Client: The target is acyl carrier protein from Photorhabdus luminescens: MNQLEIVARESLVASLTISITAQAISLQENMSDAYGLTSLNKVLFITSLCNKMKIDLSRFTEDDLENMRTLGNVIDILSAHAAT

The starting nanobody, numbered sequentially like the target, is: QVQLQESGGGLVQAGGSLRLSCTTSGLISGLLFISWFRQAPGEEREFVGAIVPLWGFTDYADSVKGRFTISRDNAKNTFYLQMNSLKTEDTAVYYCAALVISDDDSGQFYMYWGQGTQVTVSS

Consultant: Every structure and every effect on binding discussed here is a computational prediction, not a measurement.

Client: The first trial is D104G in the binder's CDR3, where D104 only grazes the target's N51. What happens?

Consultant: It is predicted to be neutral, although the variant's placement on the target is uncertain. The aspartate probably contributes little. The starting design remains the running best.

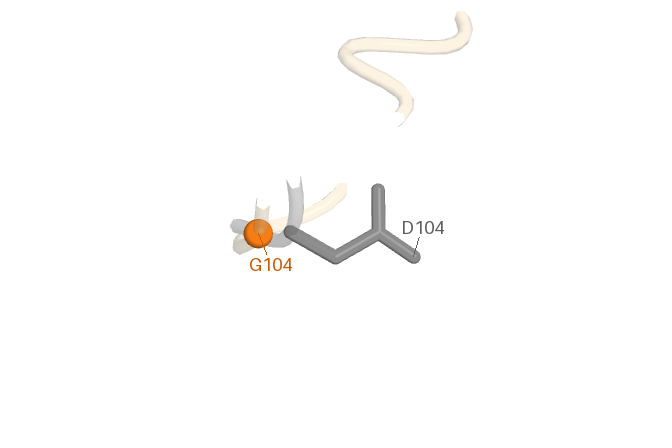
D104G, with no target residue near enough to draw; close-ups show old side chains in gray, new ones in orange and target residues in blue. Only one of the repeated predictions is pictured each time, with dashes for its possible hydrogen bonds; the text counts only contacts that most of the models share.

Client: What about L32F/L54F/D59H? L32 in CDR1 rests on the target's T47, while in CDR2, L54 meets target L57 and S58, and D59 meets target L40.

Consultant: Predicted binding is weaker, and no reliable binding position emerges. The new rings may crowd the interface, but their effects cannot be separated.

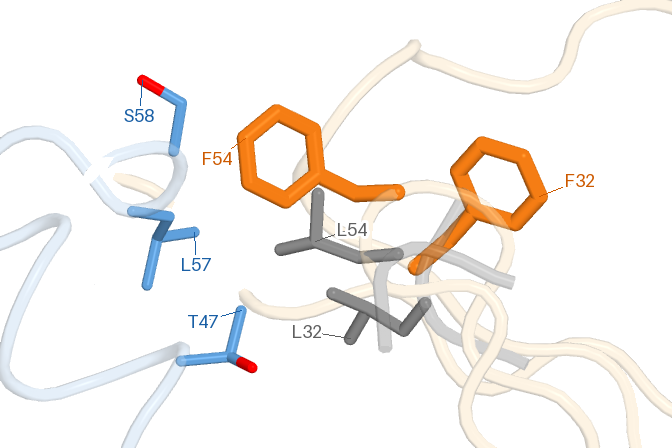
L54F and L32F with target T47, L57 and S58.

Client: And L99D? This CDR3 leucine just brushes the target's L44.

Consultant: Predicted binding is essentially unchanged. The aspartate makes no consistent target contact, and the leucine presumably had little to lose in this design. The substitution is not kept.

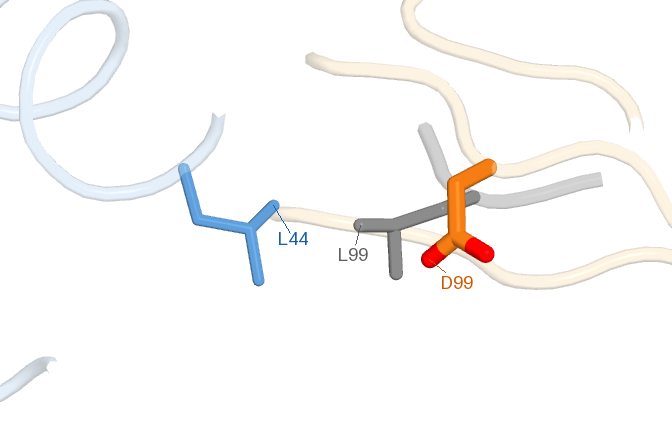
L99D with target L44.

Client: F109 in CDR3 lies against the target's L44. How does F109W fare?

Consultant: It is predicted to impair binding. The complex is too uncertain to assign new contacts, but tryptophan's double ring may be too large for the space beside this helix.

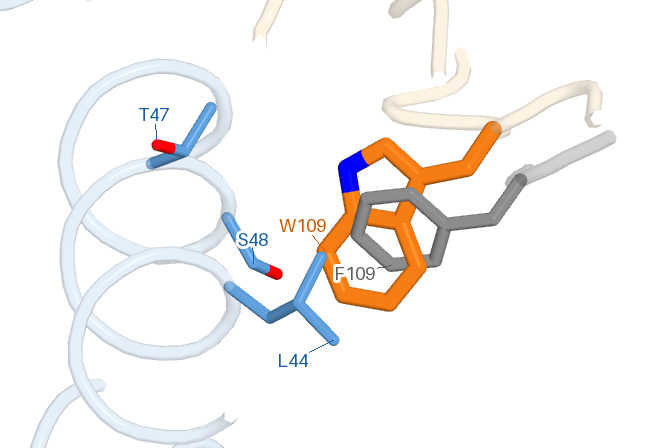
F109W with target L44, T47 and S48.

Client: Take F33I/L54I/F109I. F33 in CDR1 has no consistent target contact, L54 touches target L57 and S58, and F109 touches target L44.

Consultant: The combination is predicted to be deleterious, with no dependable placement. Isoleucine keeps all these positions hydrophobic, so shape may matter: it branches near the backbone and fills space differently.

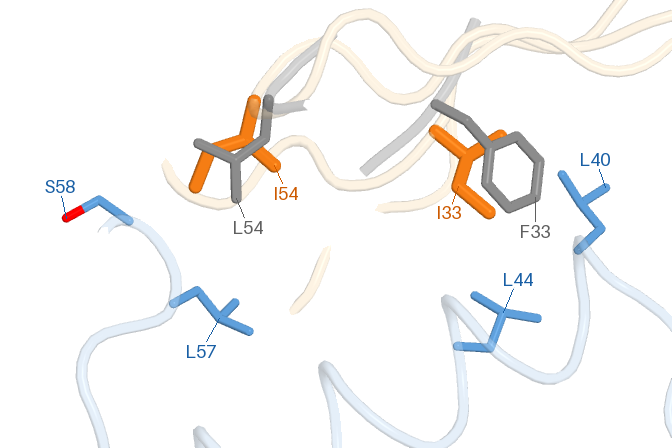
L54I and F33I with target L40, L44, L57 and S58.

Client: What of F33S/D104S/D105E? F33 makes no lasting contact, D104 grazes target N51, and D105 in CDR3 forms a salt bridge with target K54.

Consultant: This variant is predicted to bind more weakly, and where it sits is unclear. Glutamate preserves the charge but changes the reach, while serine at 33 removes a ring that might support the loops. The cause is unresolved.

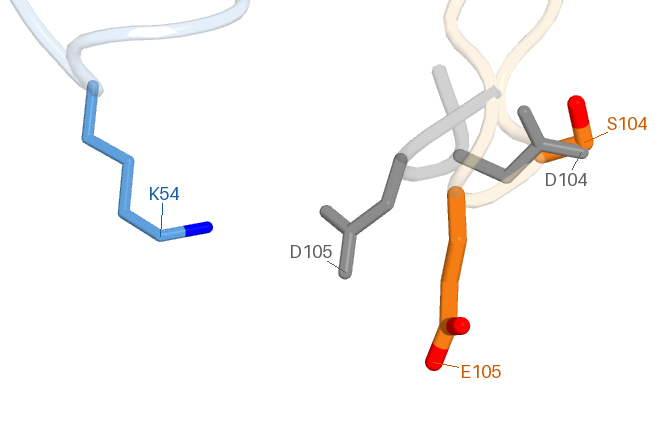
D105E and D104S with target K54.

Client: How about L32Y/F57H/D104T? L32 contacts target T47, F57 in CDR2 contacts target S39, and D104 skims target N51.

Consultant: Together they are predicted to impair binding, and the variant finds no convincing position. Extra bulk at 32 or polarity at 57 could be responsible, though neither is isolated.

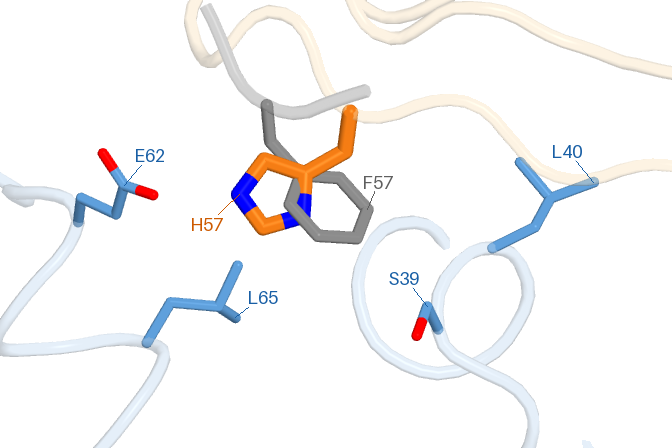
F57H with target S39, L40, E62 and L65.

Client: Consider L54F/W55F/I101T. L54 meets target L57 and S58. W55 in CDR2 lies against target V43, L57 and L65 and hydrogen-bonds to the backbone of target F60. I101 in CDR3 touches target T47 and N51.

Consultant: Predicted binding is weaker, with no trustworthy arrangement of the complex. Phenylalanine lacks tryptophan's ring NH and cannot donate that hydrogen bond. That is a plausible cost, but the other substitutions may contribute.

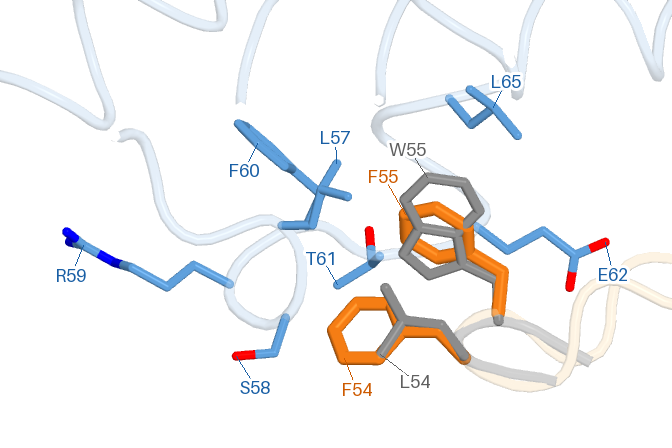
W55F and L54F, laid onto the earlier design's pose, with target residues including L57, S58, F60 and L65.

Client: What does F109Y do to the ring that rests on target L44?

Consultant: It is predicted to be deleterious, and the placement is again uncertain. Tyrosine adds only a hydroxyl. Taken with the tryptophan result, this suggests a snug site that disfavors added size or polarity.

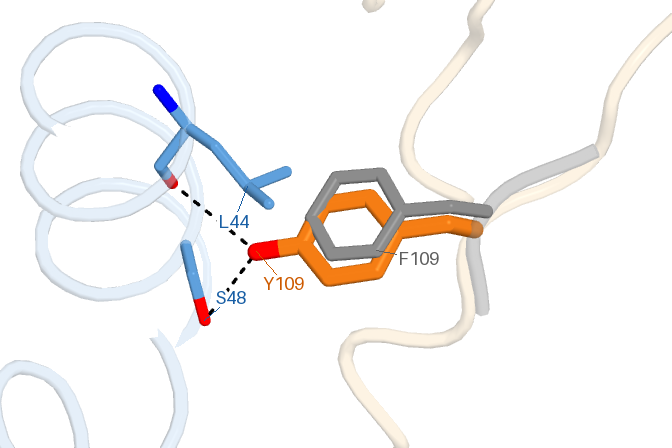
F109Y with target L44 and S48.

Client: And D105F, at the aspartate that pairs with the target's K54?

Consultant: Predicted binding is much stronger. F105 lies against K54, probably using the lysine's hydrocarbon stem. Binder L32 gains contact with target V43 and L44, and binder S102 gains a backbone hydrogen bond with target N51, while binder A50 loses target L40. An exposed salt bridge competes with water, so the ring may seat CDR3 better. This becomes the running best.

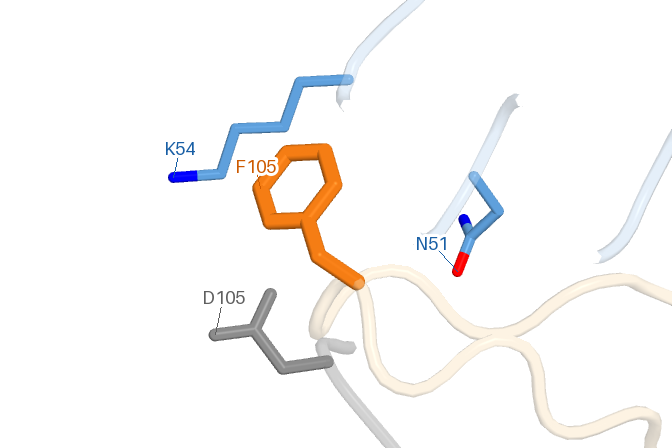
D105F with target N51 and K54.

Client: On that design, what about F57L/D59E/M111E? F57 now touches target V43, D59 touches target L40, and M111 in CDR3 has no consistent target contact.

Consultant: The variant is predicted to bind more tightly. Binder L57 contacts target E62, E59 keeps the contact with L40, and E111 stays clear of the target. A smaller residue at 57 or a longer one at 59 may fit better, but none can be credited individually. All three join the running best.

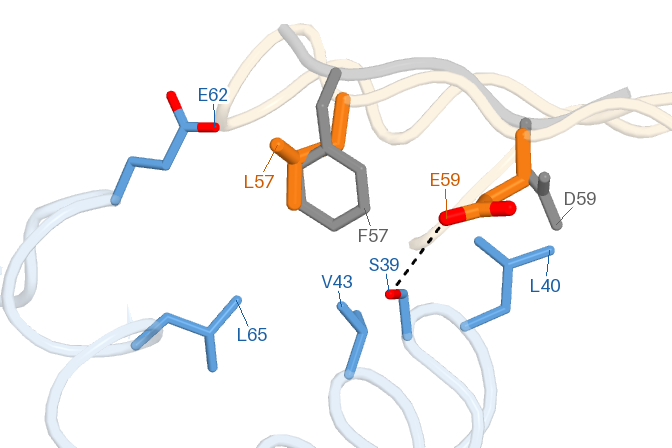
F57L and D59E with target S39, L40, V43, E62 and L65.

Client: Then W55Q/I101L/F105R? W55 now contacts target V43, L57, T61, E62 and L65, and retains its hydrogen bond to F60. I101 meets target T47 and N51, and F105 meets target K54.

Consultant: These are predicted to impair binding severely, leaving no reliable placement. Glutamine cannot cover tryptophan's broad patch, and arginine brings positive charge toward a lysine. Both are likely liabilities, though their shares, and leucine's, are unknown.

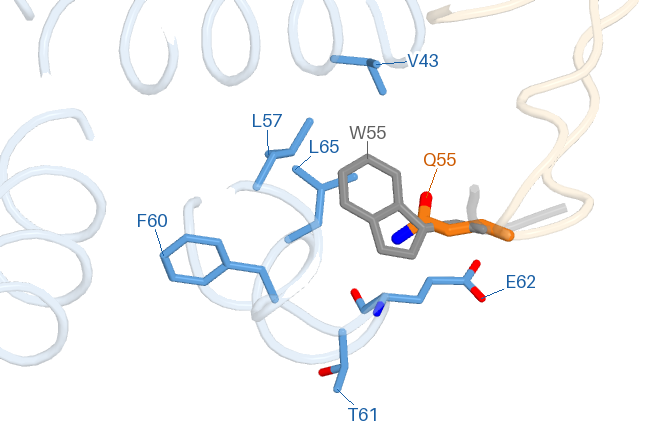
W55Q, laid onto the earlier design's pose, with target V43, L57, F60, T61, E62 and L65.

Client: S106 in CDR3 has a backbone hydrogen bond with target N51. What does S106W do?

Consultant: It is predicted to be strongly deleterious. W106 only grazes N51. Binder S102 and G107 lose their backbone hydrogen bonds with target N51 and S48, respectively, and F105 leaves target K54. The bulky ring probably displaces the loop.

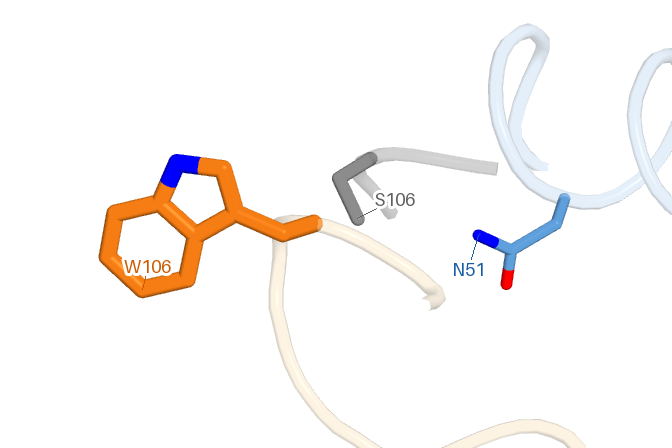
S106W with target N51.

Client: What about F33N/L54Y/E59R? F33 now rests on target L44, L54 on target L57, and E59 on target L40.

Consultant: Predicted binding is far weaker, and the complex has no well-defined arrangement. A polar amide, a larger ring and a reversed charge all arrive beside target leucines. Any of them could disturb the hydrophobic packing.

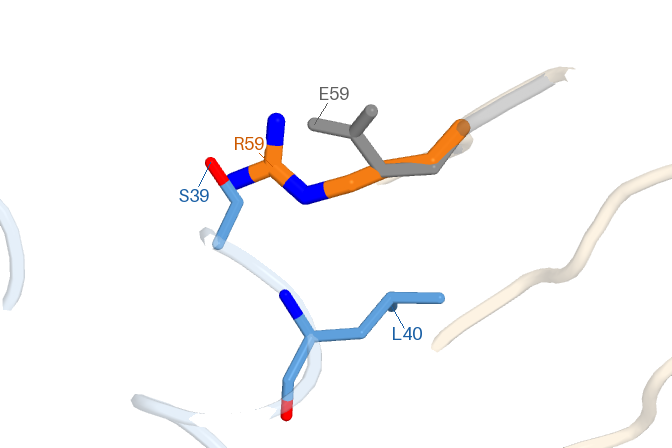
E59R, laid onto the earlier design's pose, with target S39 and L40.

Client: How does S106Y fare, at the serine with the backbone hydrogen bond to target N51?

Consultant: The variant is predicted to bind much more weakly. Y106 makes no consistent target contact, binder S102 loses its bond with N51, and binder L32 loses target V43 and L44. Like tryptophan, tyrosine seems too bulky for this part of the loop.

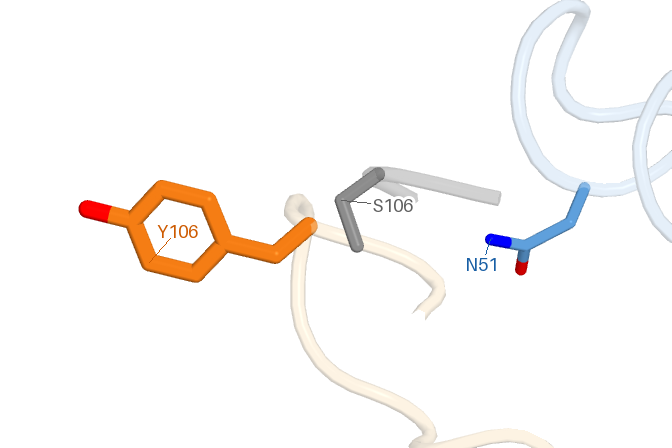
S106Y with target N51.

Client: And F33M alone, replacing the CDR1 ring that touches target L44?

Consultant: It is predicted to improve binding greatly. M33 contacts target L40 instead. Methionine is hydrophobic, unbranched and flexible, so it may settle against this helix better than a rigid ring. Isoleucine, serine and asparagine appeared here only in combinations, so they offer no clean comparison. F33M enters the running best.

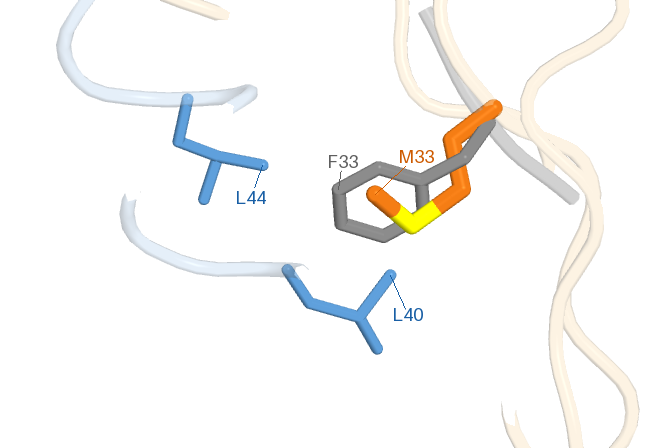
F33M with target L40 and L44.

Client: In that design, the binder's L57 only brushes target V43. What about L57P?

Consultant: It is predicted to be deleterious. P57 grazes target E62, and binder W55 loses its contact with E62. Proline restricts the backbone and may shift the CDR2 loop that carries the tryptophan.

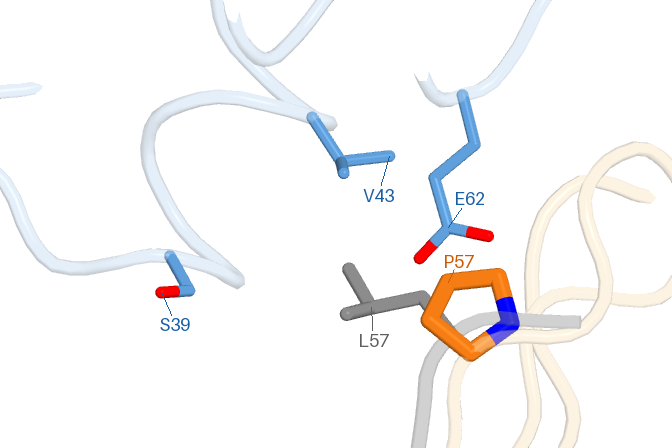
Binder L57P with target S39, V43 and E62.

Client: G107 in CDR3 makes backbone hydrogen bonds with target S48 and N51. What happens with G107H?

Consultant: Predicted binding is much weaker. H107 rests against N51, but those bonds disappear, as does the one between binder S106 and N51. Binder L32 also loses target L44, and W55 loses target E62. Having no side chain probably lets glycine bring the loop close to the helix.

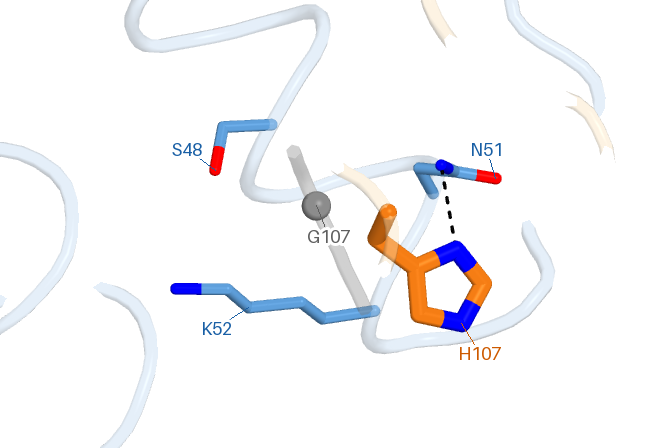
G107H with target S48, N51 and K52.

Client: What of L99Q/S102M/F109Y? L99 now lies against target L44, S102 has its backbone hydrogen bond with target N51, and F109 contacts target L44, T47 and S48.

Consultant: The set is predicted to be highly deleterious. Q99 has no lasting target contact, Y109 retains only L44, and M102 keeps the backbone bond. Binder M33 gains target L44, and F105 gains a backbone hydrogen bond with N51. Added polarity around L44 may outweigh those gains, consistent with the earlier F109Y prediction, though no substitution is isolated here.

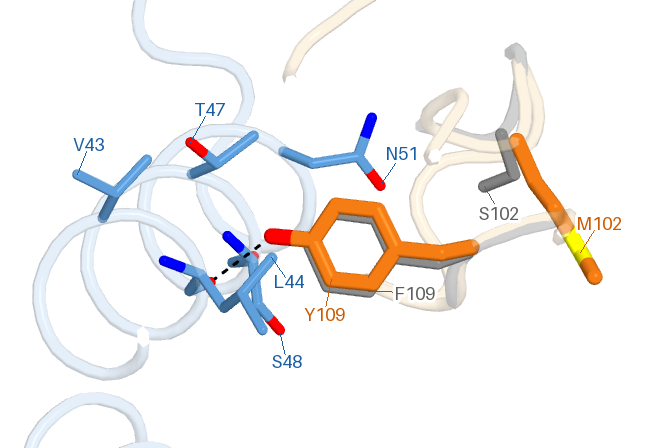
F109Y and S102M with target V43, L44, T47, S48 and N51.

Client: Which design is best overall?

Consultant: The one carrying F33M/F57L/D59E/D105F/M111E. It is predicted to bind far more tightly than the start, and its interface is modelled with confidence.

Its sequence is: QVQLQESGGGLVQAGGSLRLSCTTSGLISGLLMISWFRQAPGEEREFVGAIVPLWGLTEYADSVKGRFTISRDNAKNTFYLQMNSLKTEDTAVYYCAALVISDDFSGQFYEYWGQGTQVTVSS

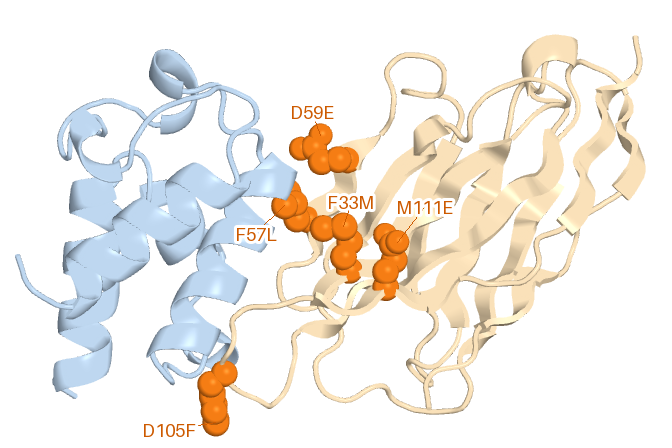
The final complex, with the target in pale blue, the binder in pale orange and side chains that differ from the start as orange spheres.

Client: So what does this target want from a binder?

Consultant: The predictions favor mostly hydrophobic cover along the target's helical face at L40, V43, L44 and T47. Binder L32, M33, V52, L99, I101 and F109 supply it, with framework F47 and the stem of E59 also meeting L40. The clearest preferences there are flexible methionine at 33 and phenylalanine at 109.

In CDR2, the best modelled interface retains L54 against target L57 and S58, and W55 both covering the patch from target V43 to L65 and hydrogen-bonding to the F60 backbone. Those binder positions changed only in combinations, so their individual importance is inferred.

In CDR3, the predictions favor phenylalanine over aspartate at 105, beside target K54. They also favor small residues at 106 and 107, which appear to let S102, S106 and G107 make backbone hydrogen bonds with target N51, and G107 with S48.

They disfavor bulky rings at binder positions 106 and 107, tryptophan or tyrosine at 109, and proline at 57. More tentatively, they argue against added polarity beside target L44 once that face is closely packed.